# Reading a minibinder's interface with YoeB, side chain by side chain

The most distinctive residue at this site is a phenylalanine, set between a proline and a pair of glycines in a surface loop. It belongs to the putative mRNA interferase YoeB from Alphaproteobacteria, here the target of a 90-residue minibinder. The structures were computed rather than measured, so read every effect on binding as a prediction too.

Target sequence: MKLVFSDHAWEDYLWWQQPGREKGLERVNSLIKEARRQPFGGIGKPEPLKGDLTGWWSRRIADDHRFVYRVSGKAGAQSLEIAQLRYHY

Starting binder: MKIISDSDDEVELEEDEAVYVFRRTKNGVSYESYDKDFPDEKTKFDSVSVKKDEDGDKLLALKRKGSEEQAWDANEFALDFVEKLLKKLQ

Predicted complex (target, then binder):
């Protein structure tokens, strides 16, 4: 699947790249890799979101940070859309 | 990938820092995964299957009762593994 970052998610990703956040960045990269390979299982306790975020999924980066994403597009041309990589939703 | 257990009705495996369990049930083969750092917080689906699209390309599909099926373009290794596992457990 292709990776698609929202503008917000891209800013979050750059935030993780700042000095002192190396462990968090490693975690974020592992979660993105896993979700791209298998969006509905694996590390980070993936779970479907509800309400206004129905159709989106969440994985735990840390106690106060979540990775929010969805699979979009048709079979053979799907994308992993990343909505955020910081804070709670 | 490391096989942790392999019985007539269940296969448990580890990959990276996650554990995956496939079990025979009356409704097919169930899927469960968890992060080893959070073993009490499991992701569960009632069934796993391999489906084909219009072009014959395979999708890995997970279904939870009362929810919409989740399907994606899994890689060939994962598809082949799950197909073999489904033949064993069904």
């Amino acid at each position: 699947m292709k990776l698609v970052f929202s503008d917000h998610a891209w800013e979050d990703y750059l935030w993780w790249q700042q000095p002192g956040r190396e462990k968090g960045l490693e975690r974020v990269n592992s979660l993105i890799k896993e979700a791209r390979r298998q969006p509905f299982g694996g590390i980070g306790k993936p779970e479907p979101l509800k309400g206004d975020l129905t159709g989106w999924w969440s994985r735990r980066i840390a106690d106060d940070h979540r990775f929010v994403y969805r699979v979009s597009g048709k079979a053979g041309a799907q994308s992993l859309e990343i909505a955020q990589l910081r804070y709670h939703y | 990938m490391k096989i942790i257990s392999d019985s007539d009705d269940e296969v448990e495996l580890e990959e990276d820092e996650a554990v995956y369990v496939f079990r025979r049930t009356k409704n097919g083969v169930s899927y469960e995964s968890y992060d080893k750092d959070f073993p009490d917080e499991k992701t569960k689906f009632d069934s796993v299957s391999v489906k084909k699209d219009e072009d014959g390309d395979k999708l890995l599909a997970l279904k939870r009762k009362g929810s919409e099926e989740q399907a994606w373009d899994a890689n060939e290794f994962a598809l082949d593994f799950v197909e073999k596992l489904l033949k064993k457990l069904q």

In the starting model, the binder laid its sheet across that loop, surrounding the target's phenylalanine, F40, with its own F45, L62, Q70 and W72. Acidic binder side chains paired with target R27, R37 and R60, while binder D53, L59 and D73 met another target loop around A75.

## 1. Q70Y

The Q70Y mutant was set against the starting design, and its predicted binding was about the same. The binder's glutamine had rested against target F40 and W57, and tyrosine kept those partners. An aromatic ring is a reasonable match for such a patch, but it brought no evident advantage here. Q70 stayed.

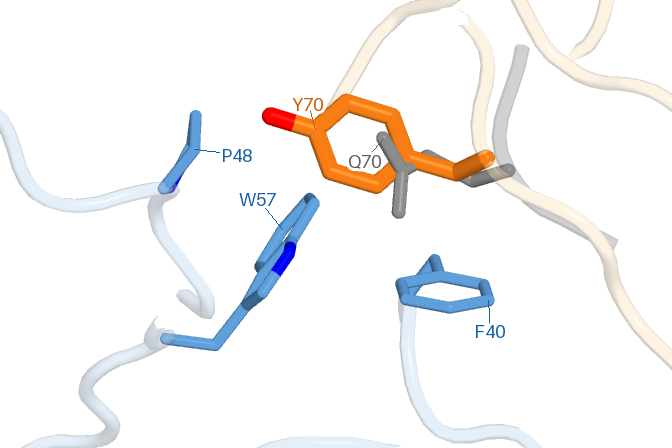
Q70Y beside target F40, P48 and W57, with the old side chain in gray, the new one in orange and the target's residues in blue. Throughout, dashed lines are the polar contacts of just the one model drawn; the text goes by what most predictions agree on, which may be fewer bonds.

## 2. S33Q, Y34W and L59F

Together, S33Q, Y34W and L59F greatly weakened predicted binding. Binder S33 had hydrogen-bonded to the backbone of target G42, Y34 had grazed the same glycine, and L59 had leaned on target A75. The mutant could not be placed reliably on the target, so its contacts are unknown. Every replacement was larger, which makes crowding plausible, but no single mutation can be blamed. None was kept.

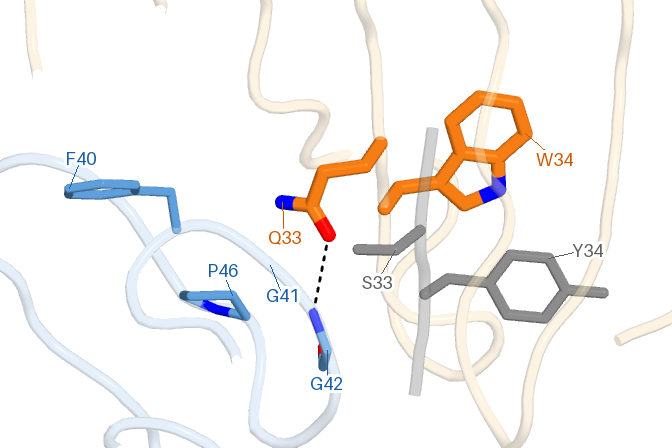
S33Q and Y34W with target F40, G41, G42 and P46.

## 3. A78D

Binding was computed for A78D, and the mutation helped. The alanine, in the binder's helix, had made no lasting contact with the target, whereas aspartate formed a salt bridge with target R37. Giving this helical arginine another acidic partner probably explains the gain, which came even though binder D35 lost its hydrogen bond to the backbone of target G44. This mutant became the best design so far.

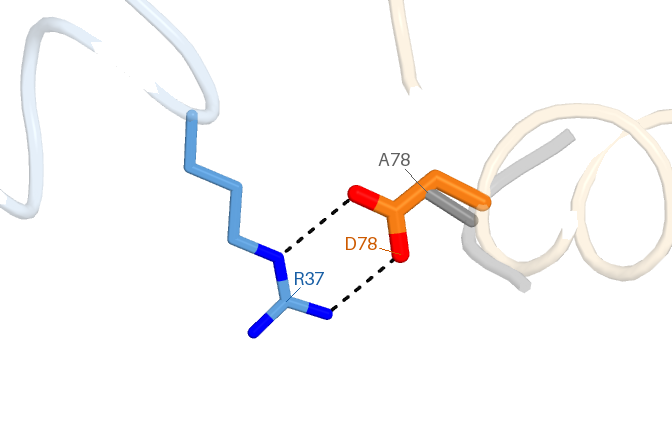
A78D with target R37.

## 4. F45L

Compared with the best design so far, F45L was predicted to bind less well. From the binder's fifth strand, phenylalanine had reached both F40 and W57 of the target. Leucine lost these partners and only brushed target G41. Being hydrophobic was apparently not enough, and the position seemed to need the ring's reach and broad face. F45 was retained.

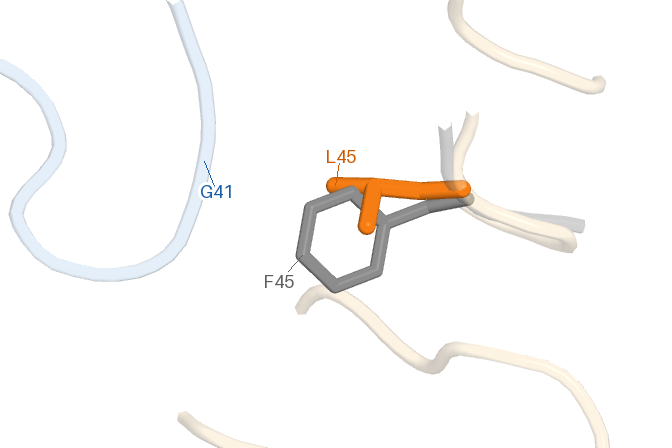
F45L near target G41, with the old binder laid onto the new pose.

## 5. R64M

R64M left predicted binding essentially unchanged. The arginine, in a binder loop, had hardly reached target P48, while methionine settled against it. A flexible nonpolar chain suits a proline ring, but this contact seemed to be worth little by itself, and the mutation was not adopted here.

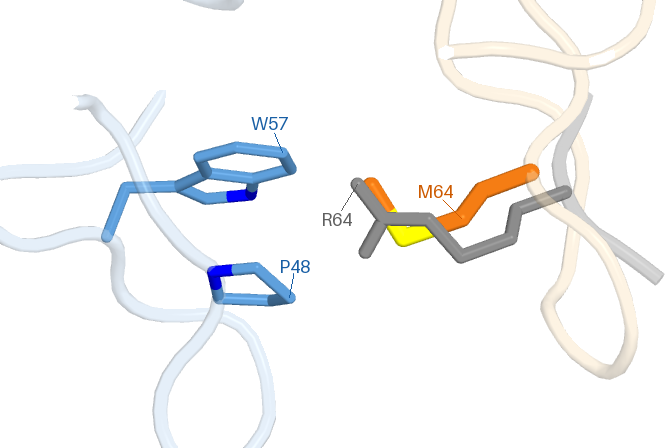
R64M with target P48 and W57.

## 6. E17G, L59H and D73V

When E17G, L59H and D73V were modeled together, they hurt binding badly. No dependable model of the complex emerged, leaving only the old contacts to go on. Binder E17 had skimmed target I43, and L59 had rested on target A75. Binder D73 had been far more involved, lying against target A75, G76 and Q78 and hydrogen-bonding to that loop's backbone.

A valine side chain cannot make hydrogen bonds, so D73V is a natural suspect, although the added flexibility of glycine or the polarity of histidine could also have mattered. The set was dropped.

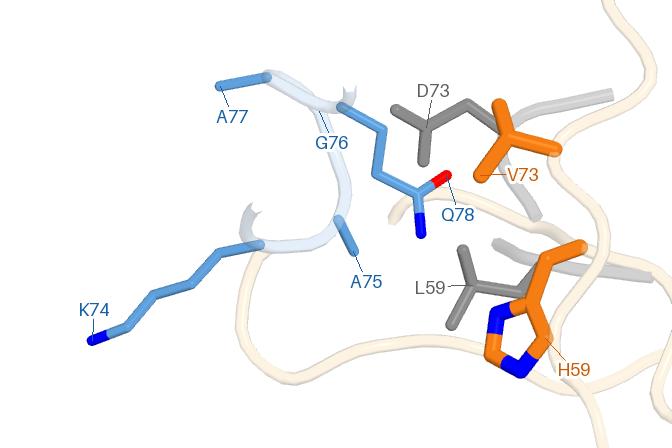
D73V and L59H beside the target loop from K74 to Q78.

## 7. Y20Q

The Y20Q mutant was indistinguishable from the best design so far in predicted binding. On the binder's third strand, tyrosine had hydrogen-bonded to target E34 and Q38 and lain against Q38 and G42. Glutamine preserved only the bond to Q38, which suggests that the tyrosine's other contacts added little on balance. Y20 stayed in place.

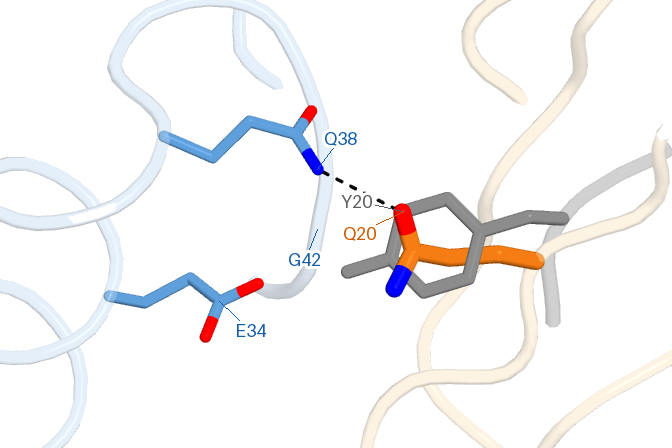
Y20Q with target E34, Q38 and G42.

## 8. E41D

E41D weakened modeled binding. The glutamate, in a binder loop, had lain alongside target K45 and formed a salt bridge with target R60. Aspartate held on to K45 but lost the bridge. Since the charge was the same, the likely cause was reach: aspartate is shorter by one methylene. E41 was kept.

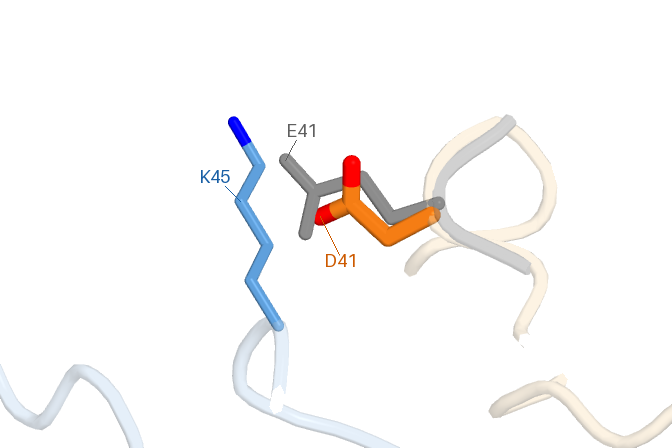
E41D near target K45, with the old binder laid onto the new pose.

## 9. E15L

E15L was evaluated next, and it hurt predicted binding. Glutamate on the binder's second strand had formed a salt bridge with target R37, which leucine scarcely touched. The binder also shifted, bringing its E17 into a salt bridge with target K33 but its D35 close to the like charge of target E34. The acid at position 15 may therefore have helped to set the binder's orientation, and it was retained.

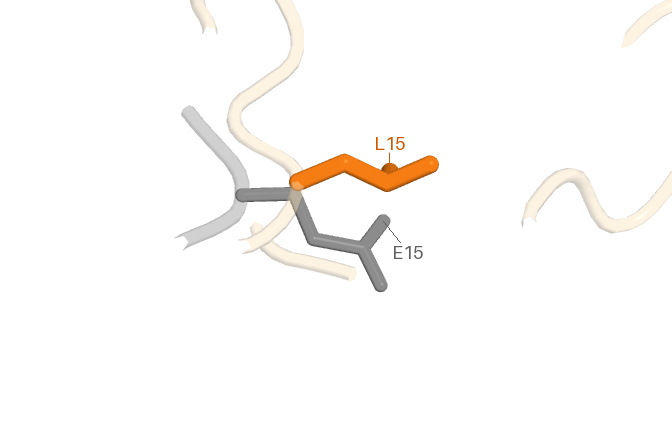
E15L with the old binder laid onto the new pose and no target residue close enough to be drawn.

## 10. F45I, D53V and D73T

Set against the best design so far, the mutant carrying F45I, D53V and D73T had inferior predicted binding. Isoleucine lost target W57 and only grazed F40 and G41. Valine gave up the contact with target A75, and threonine kept just a faint touch on the loop where D73 had made hydrogen bonds. The loss at position 45 echoed F45L, but the cost cannot be divided among the mutations. None was carried forward.

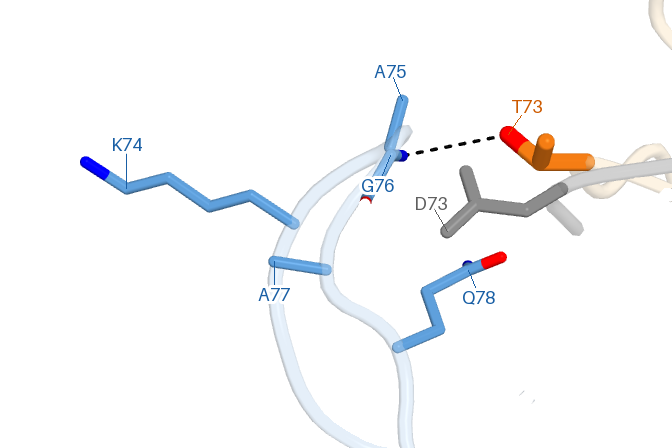
D73T beside the target loop from K74 to Q78.

## 11. D35E

D35E strengthened predicted binding. Aspartate on the binder's fourth strand had already paired with target R27 and rested against I43. Glutamate did both and also hydrogen-bonded to the backbone of target G44, restoring a contact that had disappeared with A78D. The extra methylene probably let the carboxylate serve the arginine and the backbone more comfortably. With A78D and D35E, this became the best design so far.

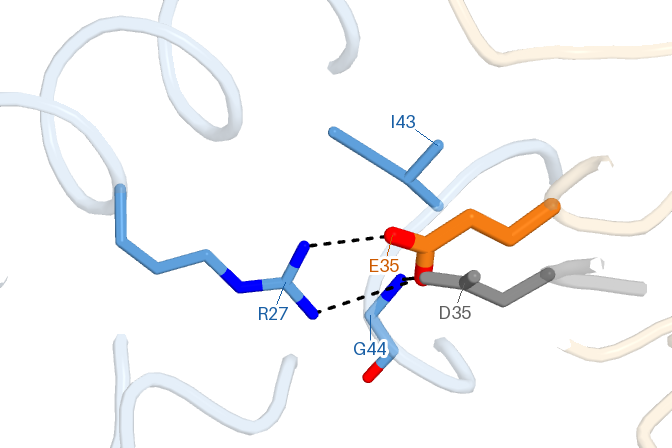
D35E with target R27, I43 and G44.

## 12. E10R, E15N and R64M

Binding was computed for E10R, E15N and R64M together, and it suffered heavily. Binder position 10 had no regular target partner before or after, and M64 again met target P48. Binder E15 had been lying against target R37, whereas asparagine barely reached it, and neighboring D16 lost salt bridges to target K33 and R37.

R64M alone had been neutral, so suspicion falls on the other mutations, which made the binder's second strand less acidic near a basic part of the target. Neither was tested alone, and the set was discarded.

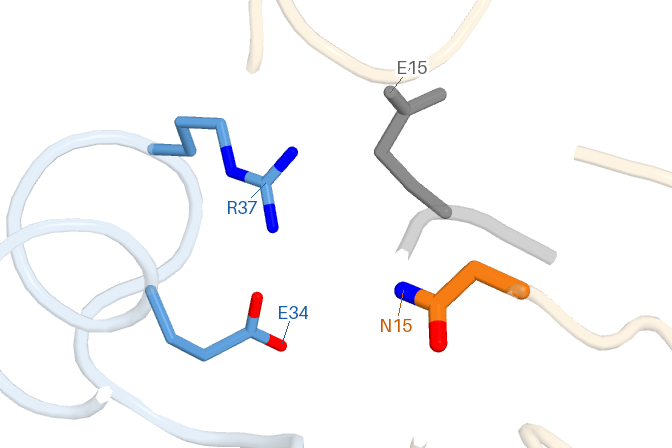
E15N with target E34 and R37.

## 13. T43I

The T43I mutant fell short of the best design so far in predicted binding. Threonine on the binder's fifth strand had sat against target G41, and isoleucine met target W57 instead. That exchange does not obviously explain the loss. In the starting model T43 had hydrogen-bonded to the backbone of target P46, so a small polar residue may suit this spot better. T43 stayed.

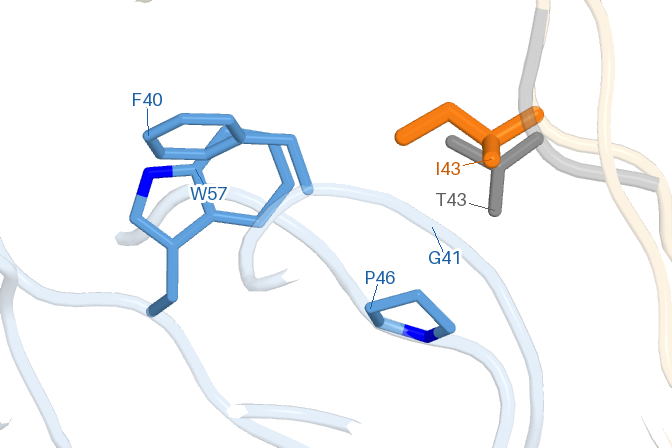
T43I with target F40, G41, P46 and W57.

## 14. Y20F, D57N and R64M

The combination of Y20F, D57N and R64M improved modeled binding. Phenylalanine gave up the hydrogen bond to target E34 but lay against both Q38 and G42. Asparagine, on the binder's sixth strand, turned a glancing contact with target A75 into a closer one, and methionine covered target P48. Elsewhere, binder E15 regained its salt bridge with target R37, while binder D16 lost its own bridges.

Closer packing at several places may have added up. R64M had done little alone and the other mutations were never isolated, so the credit belongs to the set, which joined A78D and D35E in the best design so far.

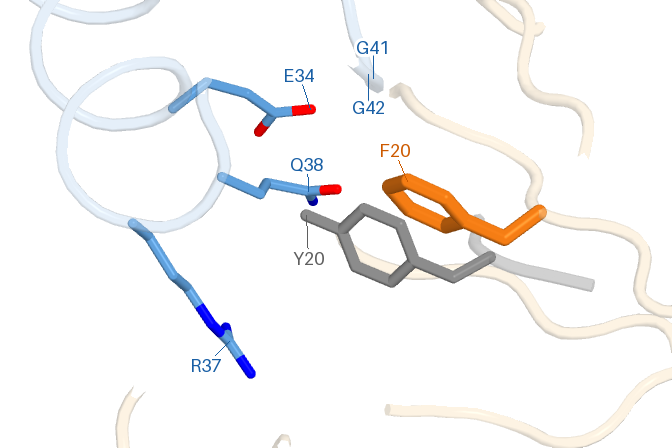
Y20F with target E34, R37, Q38, G41 and G42.

## 15. D78P

On evaluation, D78P did severe harm to predicted binding. The aspartate's salt bridge with target R37 vanished, and proline made no lasting contact in its place. Proline also lacks the backbone NH used in helical hydrogen bonds, so it may have strained the binder's helix as well. D78 was kept.

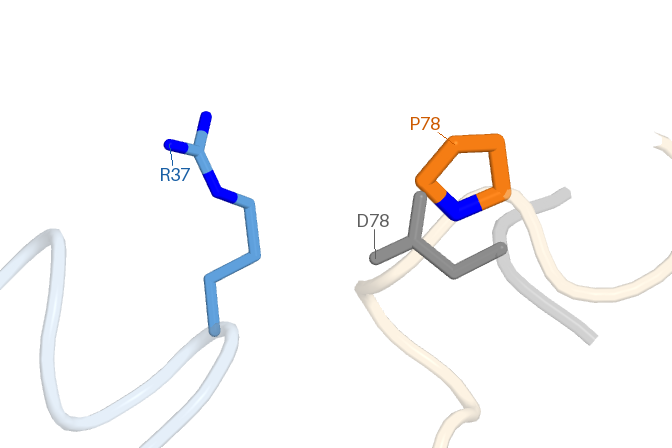
D78P with target R37.

## 16. E17P

Against the best design so far, E17P came out about level in predicted binding. Glutamate had only brushed target I43, while proline nestled against it. Position 17 lies in a binder loop, where proline is often easier to accommodate than in a helix or strand. The closer contact brought no clear benefit, and E17 remained.

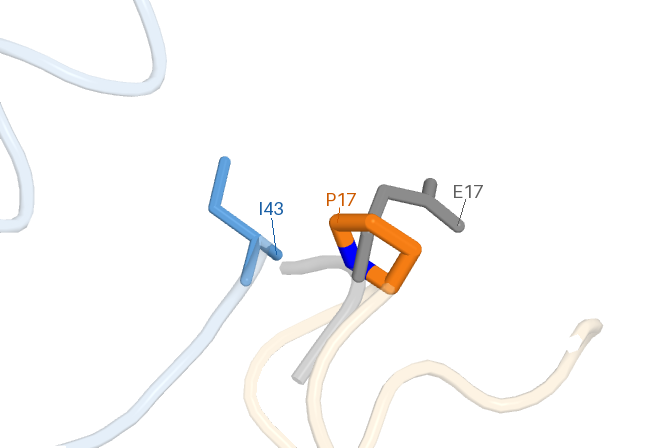
E17P with target I43.

## 17. F77E

F77E made no appreciable difference to computed binding. The phenylalanine, in the binder's helix, had been at the fringe of target R37, and glutamate found no consistent partner. An acid next door at position 78 had bridged to that arginine, so the benefit there probably depended on where the side chain pointed as well as on its charge. F77E was not adopted.

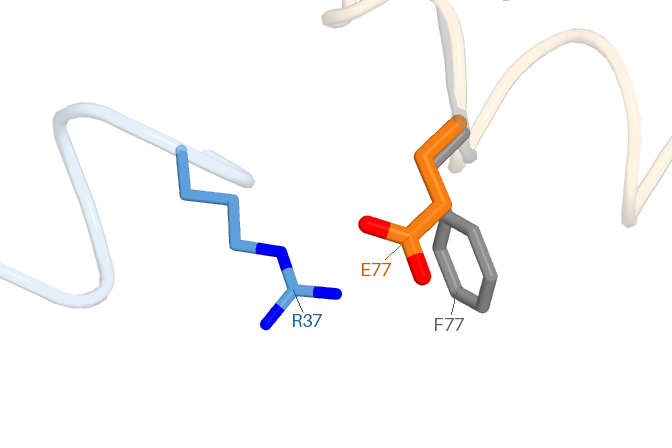
F77E with target R37.

## 18. E35P

Binding was modeled for E35P, which hurt it greatly. Proline still touched target I43, but the salt bridge to R27 and the hydrogen bond to the G44 backbone were gone. Binder M64 also came away from target P48. Losing the carboxylate is a likely cause, perhaps compounded by proline distorting the binder's strand. E35 stayed.

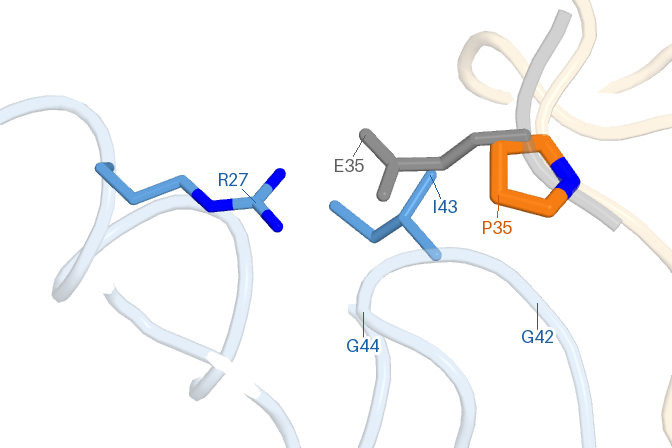
E35P with target R27, G42, I43 and G44.

## 19. D53A

The D53A mutant was far inferior to the best design so far in predicted binding. Aspartate on the binder's fifth strand had pressed against target A75, and alanine hardly reached it. So small a contact change does not explain so large a loss. The aspartate may have helped to organize the binder around that target loop, but this is conjecture. D53 was retained.

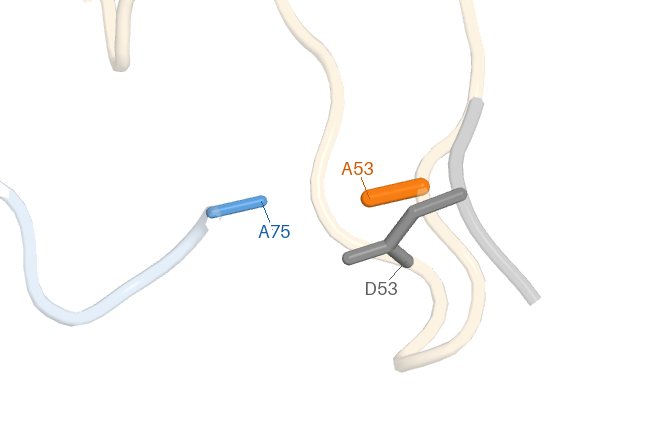
D53A with target A75.

## The best design and what the target wants

The best design overall was mutant 14, carrying Y20F, D35E, D57N, R64M and A78D. It was predicted to bind far better than the start, and its interface was modeled with confidence.

Final binder: MKIISDSDDEVELEEDEAVFVFRRTKNGVSYESYEKDFPDEKTKFDSVSVKKDEDGNKLLALKMKGSEEQAWDANEFDLDFVEKLLKKLQ

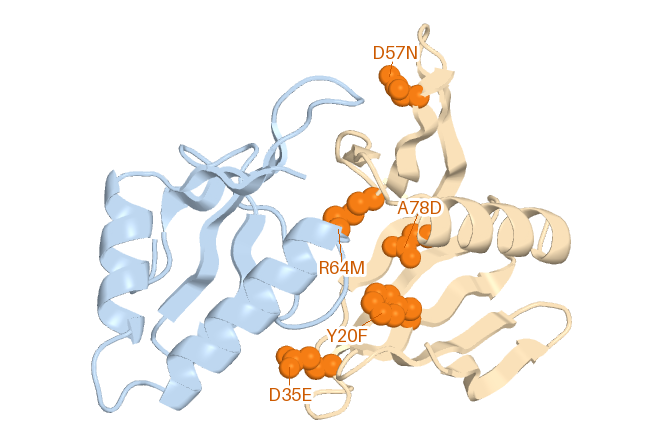
The whole final complex, with the target in pale blue, the binder in pale orange and the side chains that differ from the start as orange spheres.

The predictions favored a binder that enclosed target F40 with F45, L62, Q70 and W72. Phenylalanine at 45, which also reached target W57, did better than leucine, while position 70 accepted either glutamine or tyrosine. Binder L62 and W72 were never varied, so their role rests on contacts alone.

Around that center, the models favored acids with the right reach and direction: binder E15 and D78 toward target R37, and E35 toward target R27 and the G44 backbone. Glutamate also beat aspartate at binder position 41, although its bridge to target R60 was absent from the final model. Along the target's glycine-rich loop, the favored design kept small hydroxyl-bearing residues at binder positions 33 and 43. At the target's A75 loop, the predictions favored binder D53 and, on the weaker evidence of combined mutations, L59 and D73. Binder F20, N57 and M64 were favorable as a group.

The changes to avoid, by these predictions, were removing or shortening the well-placed acids, giving up the ring at 45, adding bulk against the glycine-rich loop, and putting proline at strand position 35 or helix position 78.